User: The target is a cupin type-1 domain-containing protein from Bacillota.

Target sequence: MPDMQSLEAADGVTLHPFFGQQVMISYVTFAPNAVAPLHQHPQEQITYVIKGRLEFEVGDKKQVIGEGDAVTIPRNVPHGAVALEEGAVCIDTFAPPREAFKELMNKEKGQ

Starting minibinder: MRRRRIKDLENLENPLVLLTVLAEEFFRALEEGEDEAEARAEARERLVRNGKEYFWETVKEAFDFLERIREEEREEQ

Computed backbone of the complex, before any changes:
Amino acid sequence: MPDMQSLEAADGVTLHPFFGQQVMISYVTFAPNAVAPLHQHPQEQITYVIKGRLEFEVGDKKQVIGEGDAVTIPRNVPHGAVALEEGAVCIDTFAPPREAFKELMNKEKGQ
Amino acid sequence: MRRRRIKDLENLENPLVLLTVLAEEFFRALEEGEDEAEARAEARERLVRNGKEYFWETVKEAFDFLERIREEEREEQ
């Protein structure tokens, strides 16, 4: 297996982060019906769906997005997602990088 | 929130948008079995032509990351 570190962000939600200096990518896999709970952060984010479908919530709006769709998420806006019955895979990009993910990666290593 | 098709994102002066578009194009090239070296070269040439060669190191590393993800998933199947 390639030596790729993963994080479990929520039950059934796994991500693999890549850190650049100004930007970051997270490759995110959702099991069927998995929930990424609402949260917010100061980083601007784009989510692009590469497989499956997500009901995506940004602010007080919800919309189902699927393969080839992208959603832009402004800084400090609450957002979350629920995968539909087929699951989903998406790529999240952030600017600047999420330092909180580095902290989670260290906890995963120590466990 | 506004849903957009990835190909319709046009503000490539925003580095987040640029990274997202290039990453999507590269990942699709991997999925479709296109020549990886040509895909990388075309992305770099696009950056150079648009005065963005400074961003190539970040994009190149993102592509390496995506390639590793793709390889890991193929090996698990």
């Amino acid at each position: 297996m390639p030596d790729m570190q993963s994080l479990e962000a929520a039950d059934g939600v796994t991500l693999h982060p890549f850190f650049g200096q100004q930007v970051m990518i997270s490759y995110v896999t959702f099991a069927p019906n998995a929930v990424a709970p609402l949260h917010q952060h100061p980083q601007e984010q784009i989510t692009y769906v590469i497989k499956g479908r997500l009901e995506f919530e940004v602010g007080d709006k919800k919309q189902v997005i699927g393969e080839g769709d992208a959603v832009t998420i402004p800084r400090n806006v609450p957002h979350g997602a629920v995968a539909l019955e087929e699951g989903a895979v998406c790529i999240d990009t952030f600017a600047p990088p999420r330092e909180a993910f580095k902290e989670l990666m260290n906890k995963e290593k120590g466990q | 929130m506004r849903r957009r098709r990835i190909k319709d994102l046009e503000n490539l002066e925003n580095p987040l948008v640029l990274l997202t578009v290039l990453a999507e194009e590269f990942f699709r090239a991997l999925e479709e079995g296109e020549d990886e070296a040509e895909a990388r070269a075309e992305a770099r040439e696009r950056l150079v032509r648009n005065g963005k060669e400074y961003f190539w190191e970040t994009v190149k590393e993102a592509f390496d990351f995506l390639e590793r993800i793709r390889e890991e998933e193929r090996e698990e199947q």

All structures and outcomes here are computed, with each effect judged by comparing predicted interfaces rather than by measurement.

The first step is E32→R in the binder's helix 1, where the glutamate makes no lasting contact with the target. Tell me what it does to predicted affinity.

Advisor: Leaves it about unchanged. The arginine makes no lasting contact either, which probably explains why reversing the charge matters so little. The starting design remains the parent, the best design so far and the base for each mutation.

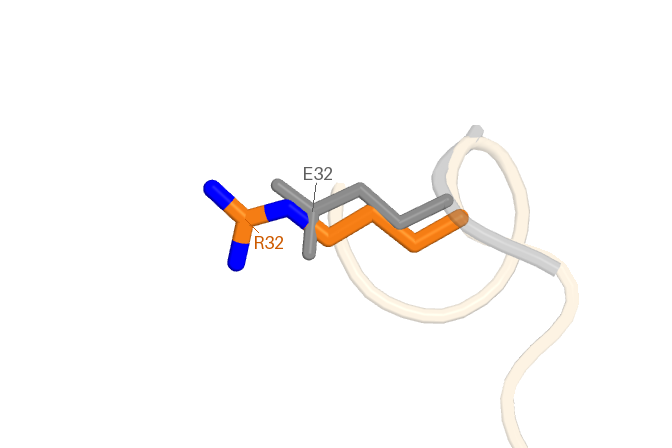
E32→R, with no target residue near enough to draw; close-ups show the old side chain in gray, the new one in orange and target residues in blue. Throughout, dashed lines are the polar contacts of just the one model drawn; the description keeps to bonds found in a majority of the models.

User: The binder's M1, in its N-terminal loop, lies against target F56, V58, K62, Q63 and V71. Describe the predicted consequence of M1→I for binding.

Advisor: Essentially none. Isoleucine keeps target V58, K62 and Q63 and adds K61, but lets go of F56 and V71. A shorter hydrophobic side chain seems to serve about as well here. The parent keeps M1.

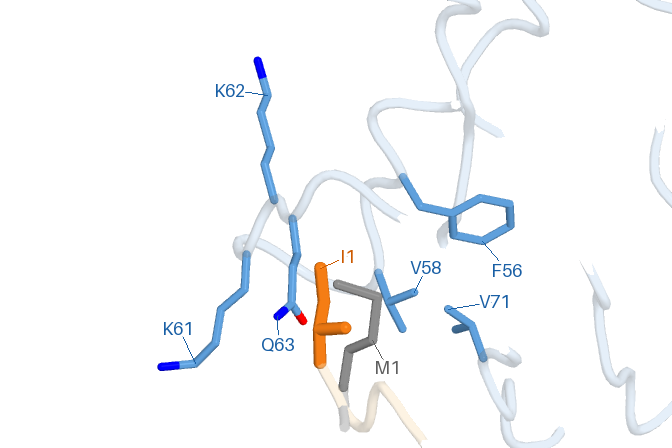
M1→I with target F56, V58, K61, K62, Q63 and V71.

User: In the same loop, R5 forms a salt bridge with target D69, hydrogen-bonds to the E67 backbone and rests on G68. Does R5→N leave predicted affinity intact?

Advisor: Yes, it is roughly intact. Asparagine only grazes target G68, so the lost polar contacts apparently contribute little, perhaps because water competes for them. The mutation is not carried forward.

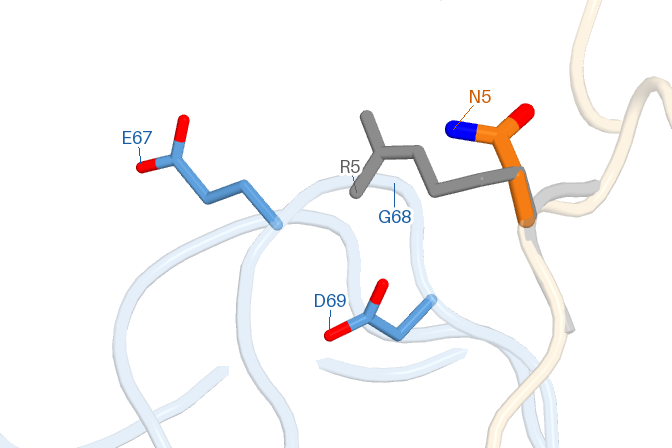
R5→N with target E67, G68 and D69.

User: E72, in the binder's helix 3, leans on target M4. What does E72→Y do to predicted affinity?

Advisor: Leaves it much the same. The tyrosine finds no stable partner on the target, suggesting that this contact with M4 is dispensable. E72 stays.

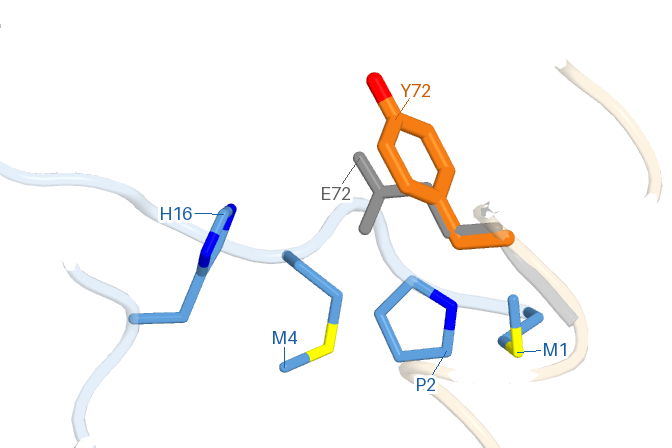
E72→Y with the target's M1, P2, M4 and H16.

User: A23, in binder helix 1, just brushes target I25. Sum up the predicted effect of A23→V on binding.

Advisor: No real change. Valine reaches target I91, but binder F27 loses target Y27 and binder F65 loses target I25. The new hydrophobic contact may be offset by those losses. The parent is unchanged.

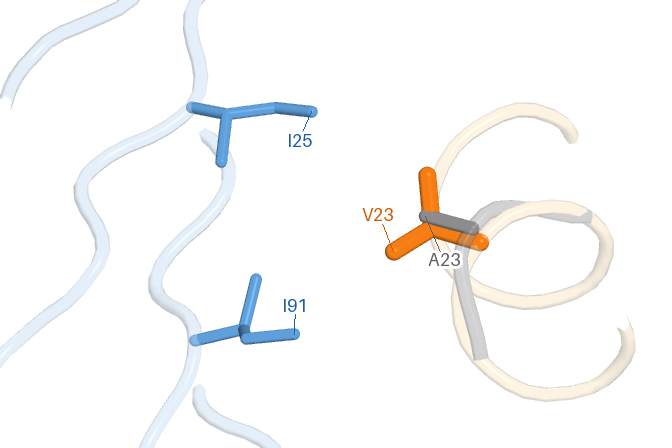
A23→V with target I25 and I91.

User: L66, in binder helix 3, lightly touches target I91. Does predicted affinity hold up with L66→I?

Advisor: No, it drops. Isoleucine has no consistent target contact, binder E24 loses its hydrogen bond to target Y48, and binder F27 loses target Y27. Branching close to the backbone may fit the helix less well and shift its neighbours. The parent keeps L66.

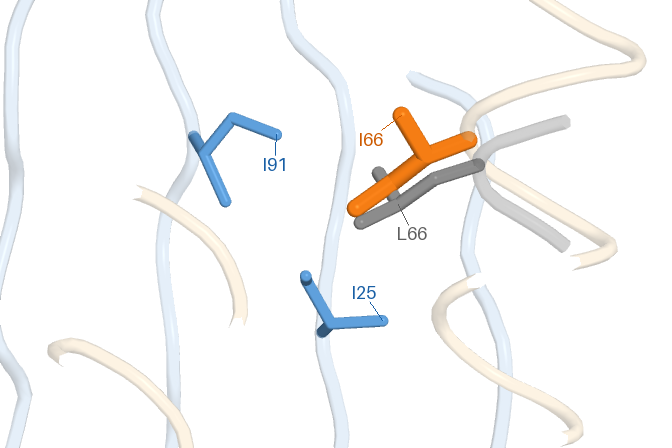
L66→I with target I25 and I91.

User: The binder's A62, also in helix 3, sits against target F18. Tell me what A62→D does to predicted affinity.

Advisor: Lowers it. Aspartate only skims target F18 and I25. Binder R3 gains a hydrogen bond to the target's V64 backbone and binder L66 meets I25, but these do not compensate. A charge is probably costly beside such nonpolar side chains, so A62 stays.

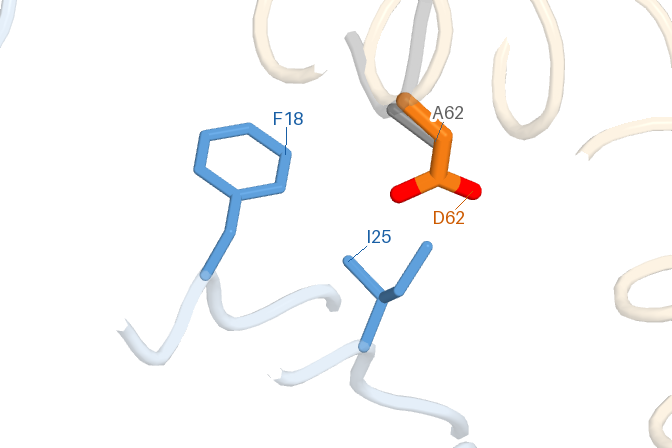
A62→D with target F18 and I25.

User: Back to binder A23 and its faint contact with target I25. Describe the predicted binding consequence of A23→M.

Advisor: A decline. Methionine presses on target I25 and I91, while binder F27 loses target Y27 and binder A62 loses target F18. Space looks limited: valine is tolerated, but a longer side chain may prop the surfaces apart. The alanine is retained.

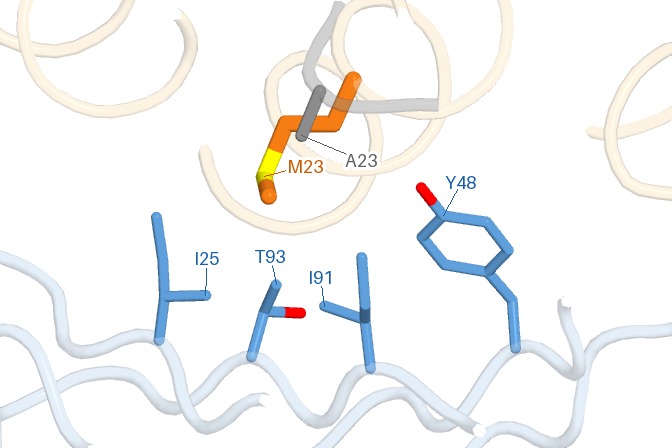
A23→M with target I25, Y48, I91 and T93.

User: L19, in binder helix 1, nestles against target V23, I25 and T93. Does L19→D leave predicted affinity intact?

Advisor: No, it falls sharply. The variant cannot be placed on the target with confidence, so there are no new contacts to describe. Aspartate likely removes important hydrophobic packing and would bury a charge in its place. The parent keeps L19.

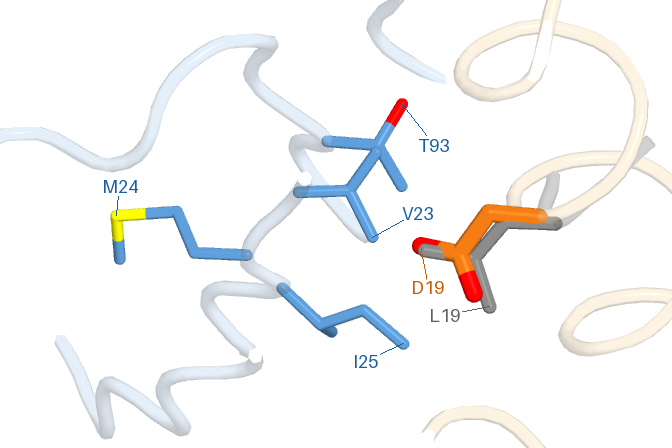
L19→D with target V23, M24, I25 and T93.

User: The binder's E24, in helix 1, lies against target Y48 and hydrogen-bonds to it. What does E24→S do to predicted affinity?

Advisor: Raises it. Serine still touches target Y48, though without the hydrogen bond. A compact, uncharged side chain may suit the ring better than glutamate, whose charge is costly to shield from water. This variant becomes the parent.

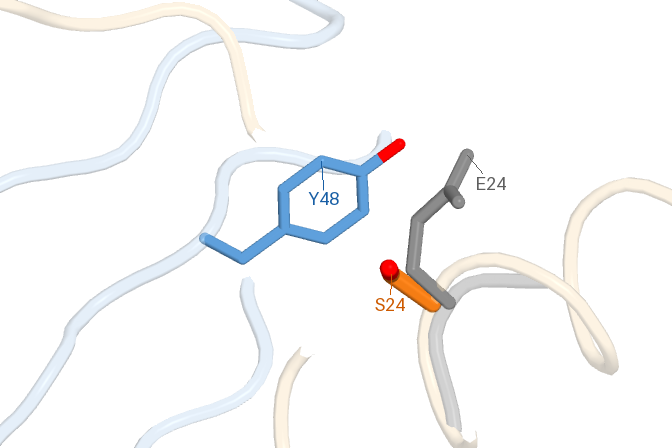
E24→S with target Y48.

User: F55, in binder helix 3, rests on target V23. Sum up the predicted effect of F55→S on binding.

Advisor: A steep decline. No reliable bound arrangement emerges. The large ring probably covers target V23 and may also brace the binder's own helices, and a small polar serine could do neither. F55 stays.

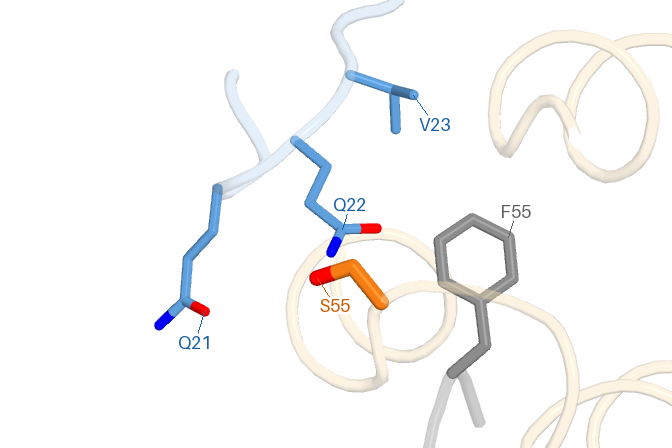
F55→S, with the variant laid onto the parent's pose, beside target Q21, Q22 and V23.

User: E61, further along that helix, contacts target F18. Does predicted affinity hold up with E61→V?

Advisor: No, it drops. Valine still contacts target F18 and binder L66 gains target I25, but binder L19 loses I25 and binder A62 loses F18. Valine is less suited to helices and may nudge this one out of position. The parent keeps E61.

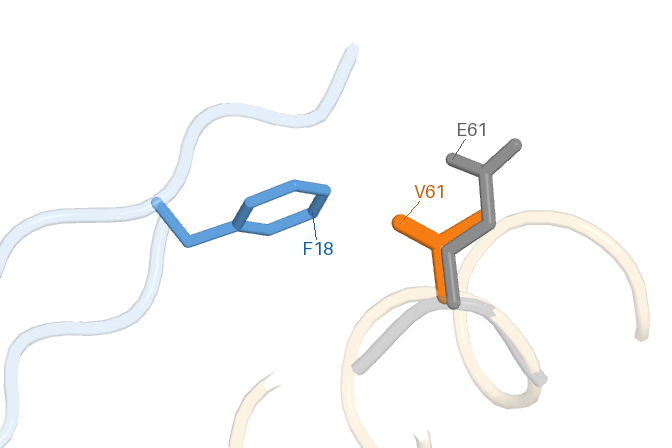
E61→V with target F18.

User: The binder's I69, in helix 3, meets target M4, H16 and Y27. Tell me what I69→V does to predicted affinity.

Advisor: Leaves it about unchanged. Valine keeps the same partners, so isoleucine's extra carbon seems unnecessary. The mutation is not adopted.

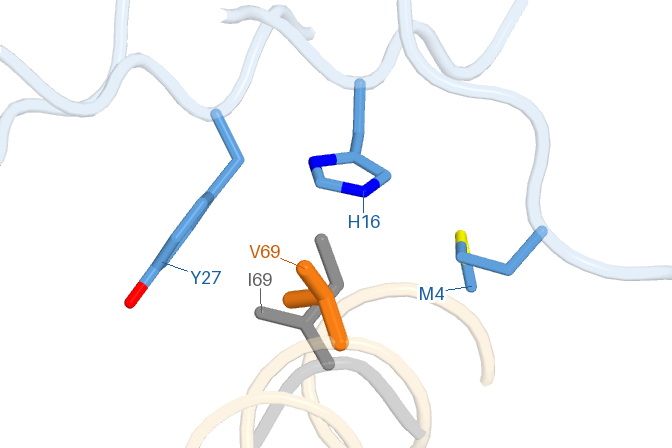
I69→V with target M4, H16 and Y27.

User: Binder S24 touches target Y48. Describe the predicted binding consequence of S24→V.

Advisor: A large improvement. Valine also sits against target Y48. Elsewhere, binder R5 gains a hydrogen bond to the target's G68 backbone, binder I6 loses its backbone bond to G68, and binder L19 loses target T93. The progression from glutamate through serine to valine suggests that this ring prefers a compact nonpolar neighbour to a hydrogen-bond partner. The V24 variant becomes the parent.

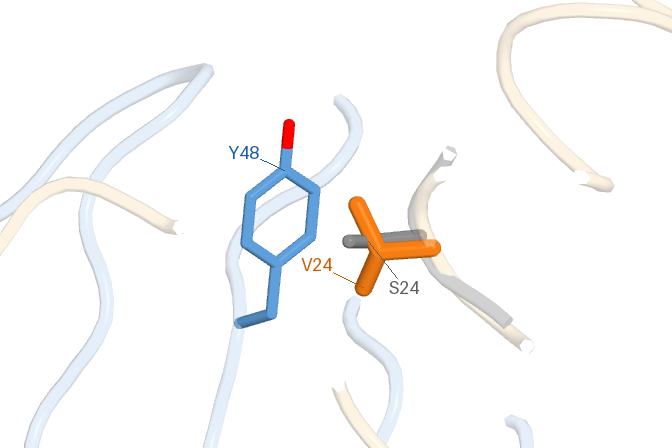
S24→V with target Y48.

User: N11, in the binder's N-terminal loop, has no lasting target contact. Does N11→G leave predicted affinity intact?

Advisor: No, it drops. Glycine makes no contact either. Binder L19 regains target T93, but binder M1 loses target V58, and binder R3 loses both target Q63 and the parent's hydrogen bond to the V64 backbone. Added flexibility may loosen the loop that positions the N-terminus. N11 stays.

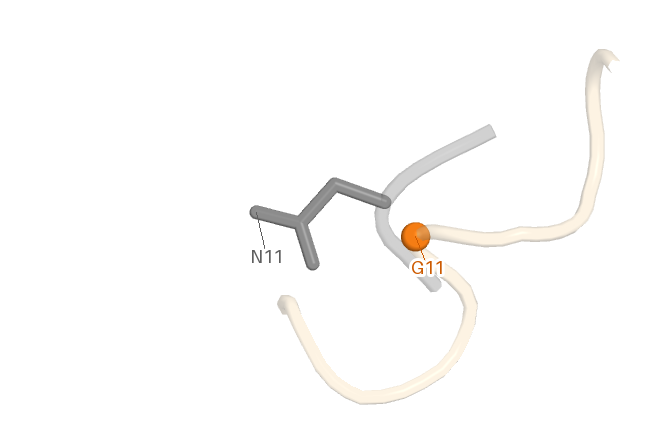
N11→G, with no target residue near enough to draw.

User: Its neighbour L12 likewise makes no consistent target contact. What does L12→V do to predicted affinity?

Advisor: Lowers it. Valine also stays clear of the target, and binder R3 again loses target Q63 and the V64 backbone bond. The effect looks indirect, perhaps through a change in the loop's shape. The parent keeps L12.

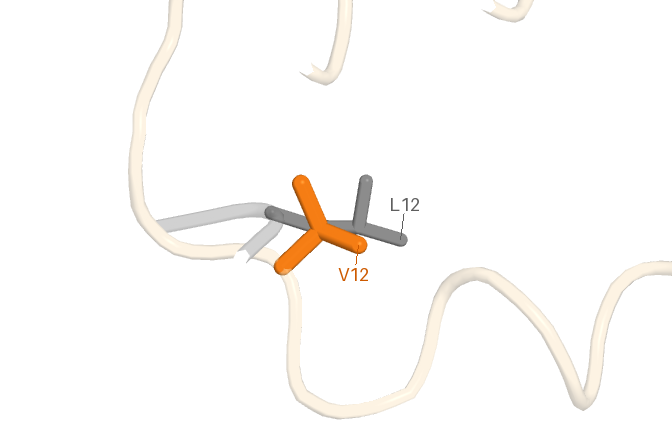
L12→V, with no target residue near enough to draw.

User: The binder's N14, just before helix 1, grazes target E44. Sum up the predicted effect of N14→P on binding.

Advisor: A decline. Proline has no stable target contact, and binder R5 loses its contact and hydrogen bond with target G68. Proline restricts the backbone and lacks an amide hydrogen, which may redirect the loop. N14 stays.

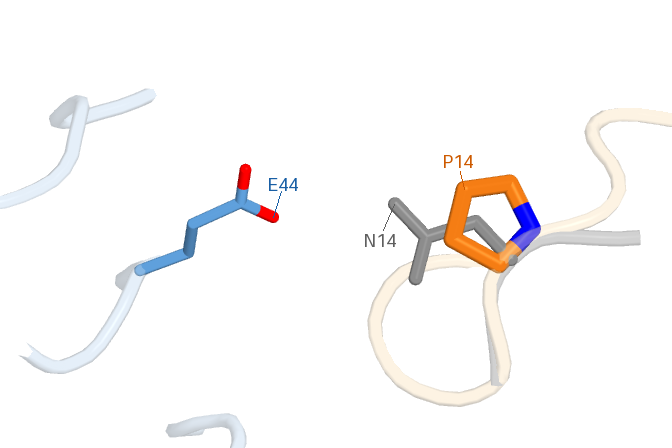
N14→P with target E44.

User: Which design is best overall, and what does this target want from a binder?

Advisor: The best carries just E24→V, reached by way of serine. Its modelled interface is confident, and it is predicted to bind far better than the starting design.

Final sequence: MRRRRIKDLENLENPLVLLTVLAVEFFRALEEGEDEAEARAEARERLVRNGKEYFWETVKEAFDFLERIREEEREEQ

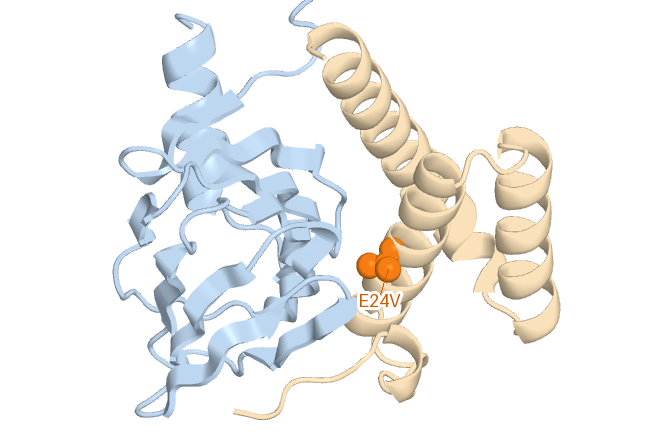
The whole final complex, with the target pale blue, the binder pale orange and the side chain that differs from the start as orange spheres.

The predictions favor a largely hydrophobic face laid across the target's strands. In binder helix 1, they favor a compact nonpolar residue at 24 against target Y48, leucine at 19 against target V23 and I25, and a small residue at 23. In helix 3, they favor phenylalanine at 55 on target V23, alanine at 62 and glutamate at 61 beside target F18, leucine at 66, and isoleucine or valine at 69.

Other binder residues carry much of the modelled interface but are not varied here. L16 covers target E44 through I46 and T93 through A95, F27 meets target Y27, I50 and I91, and F65 spans target M4, H16 through F18, I25 and Y27. Hydrogen bonds join binder T20, R28 and E73 to target T93, Y48 and Y27, respectively.

The binder's N-terminus runs along the target, with R4 bonding backbone to backbone with target A70 and R3 forming a salt bridge with target D69. The predictions favor keeping binder N11, L12 and N14, which seem to position this segment, while positions 1, 5, 32 and 72 tolerate the substitutions tried. They disfavor aspartate at 19 or 62, serine at 55, a long side chain at 23, branching near the backbone at 12, 61 or 66, and glycine at 11 or proline at 14.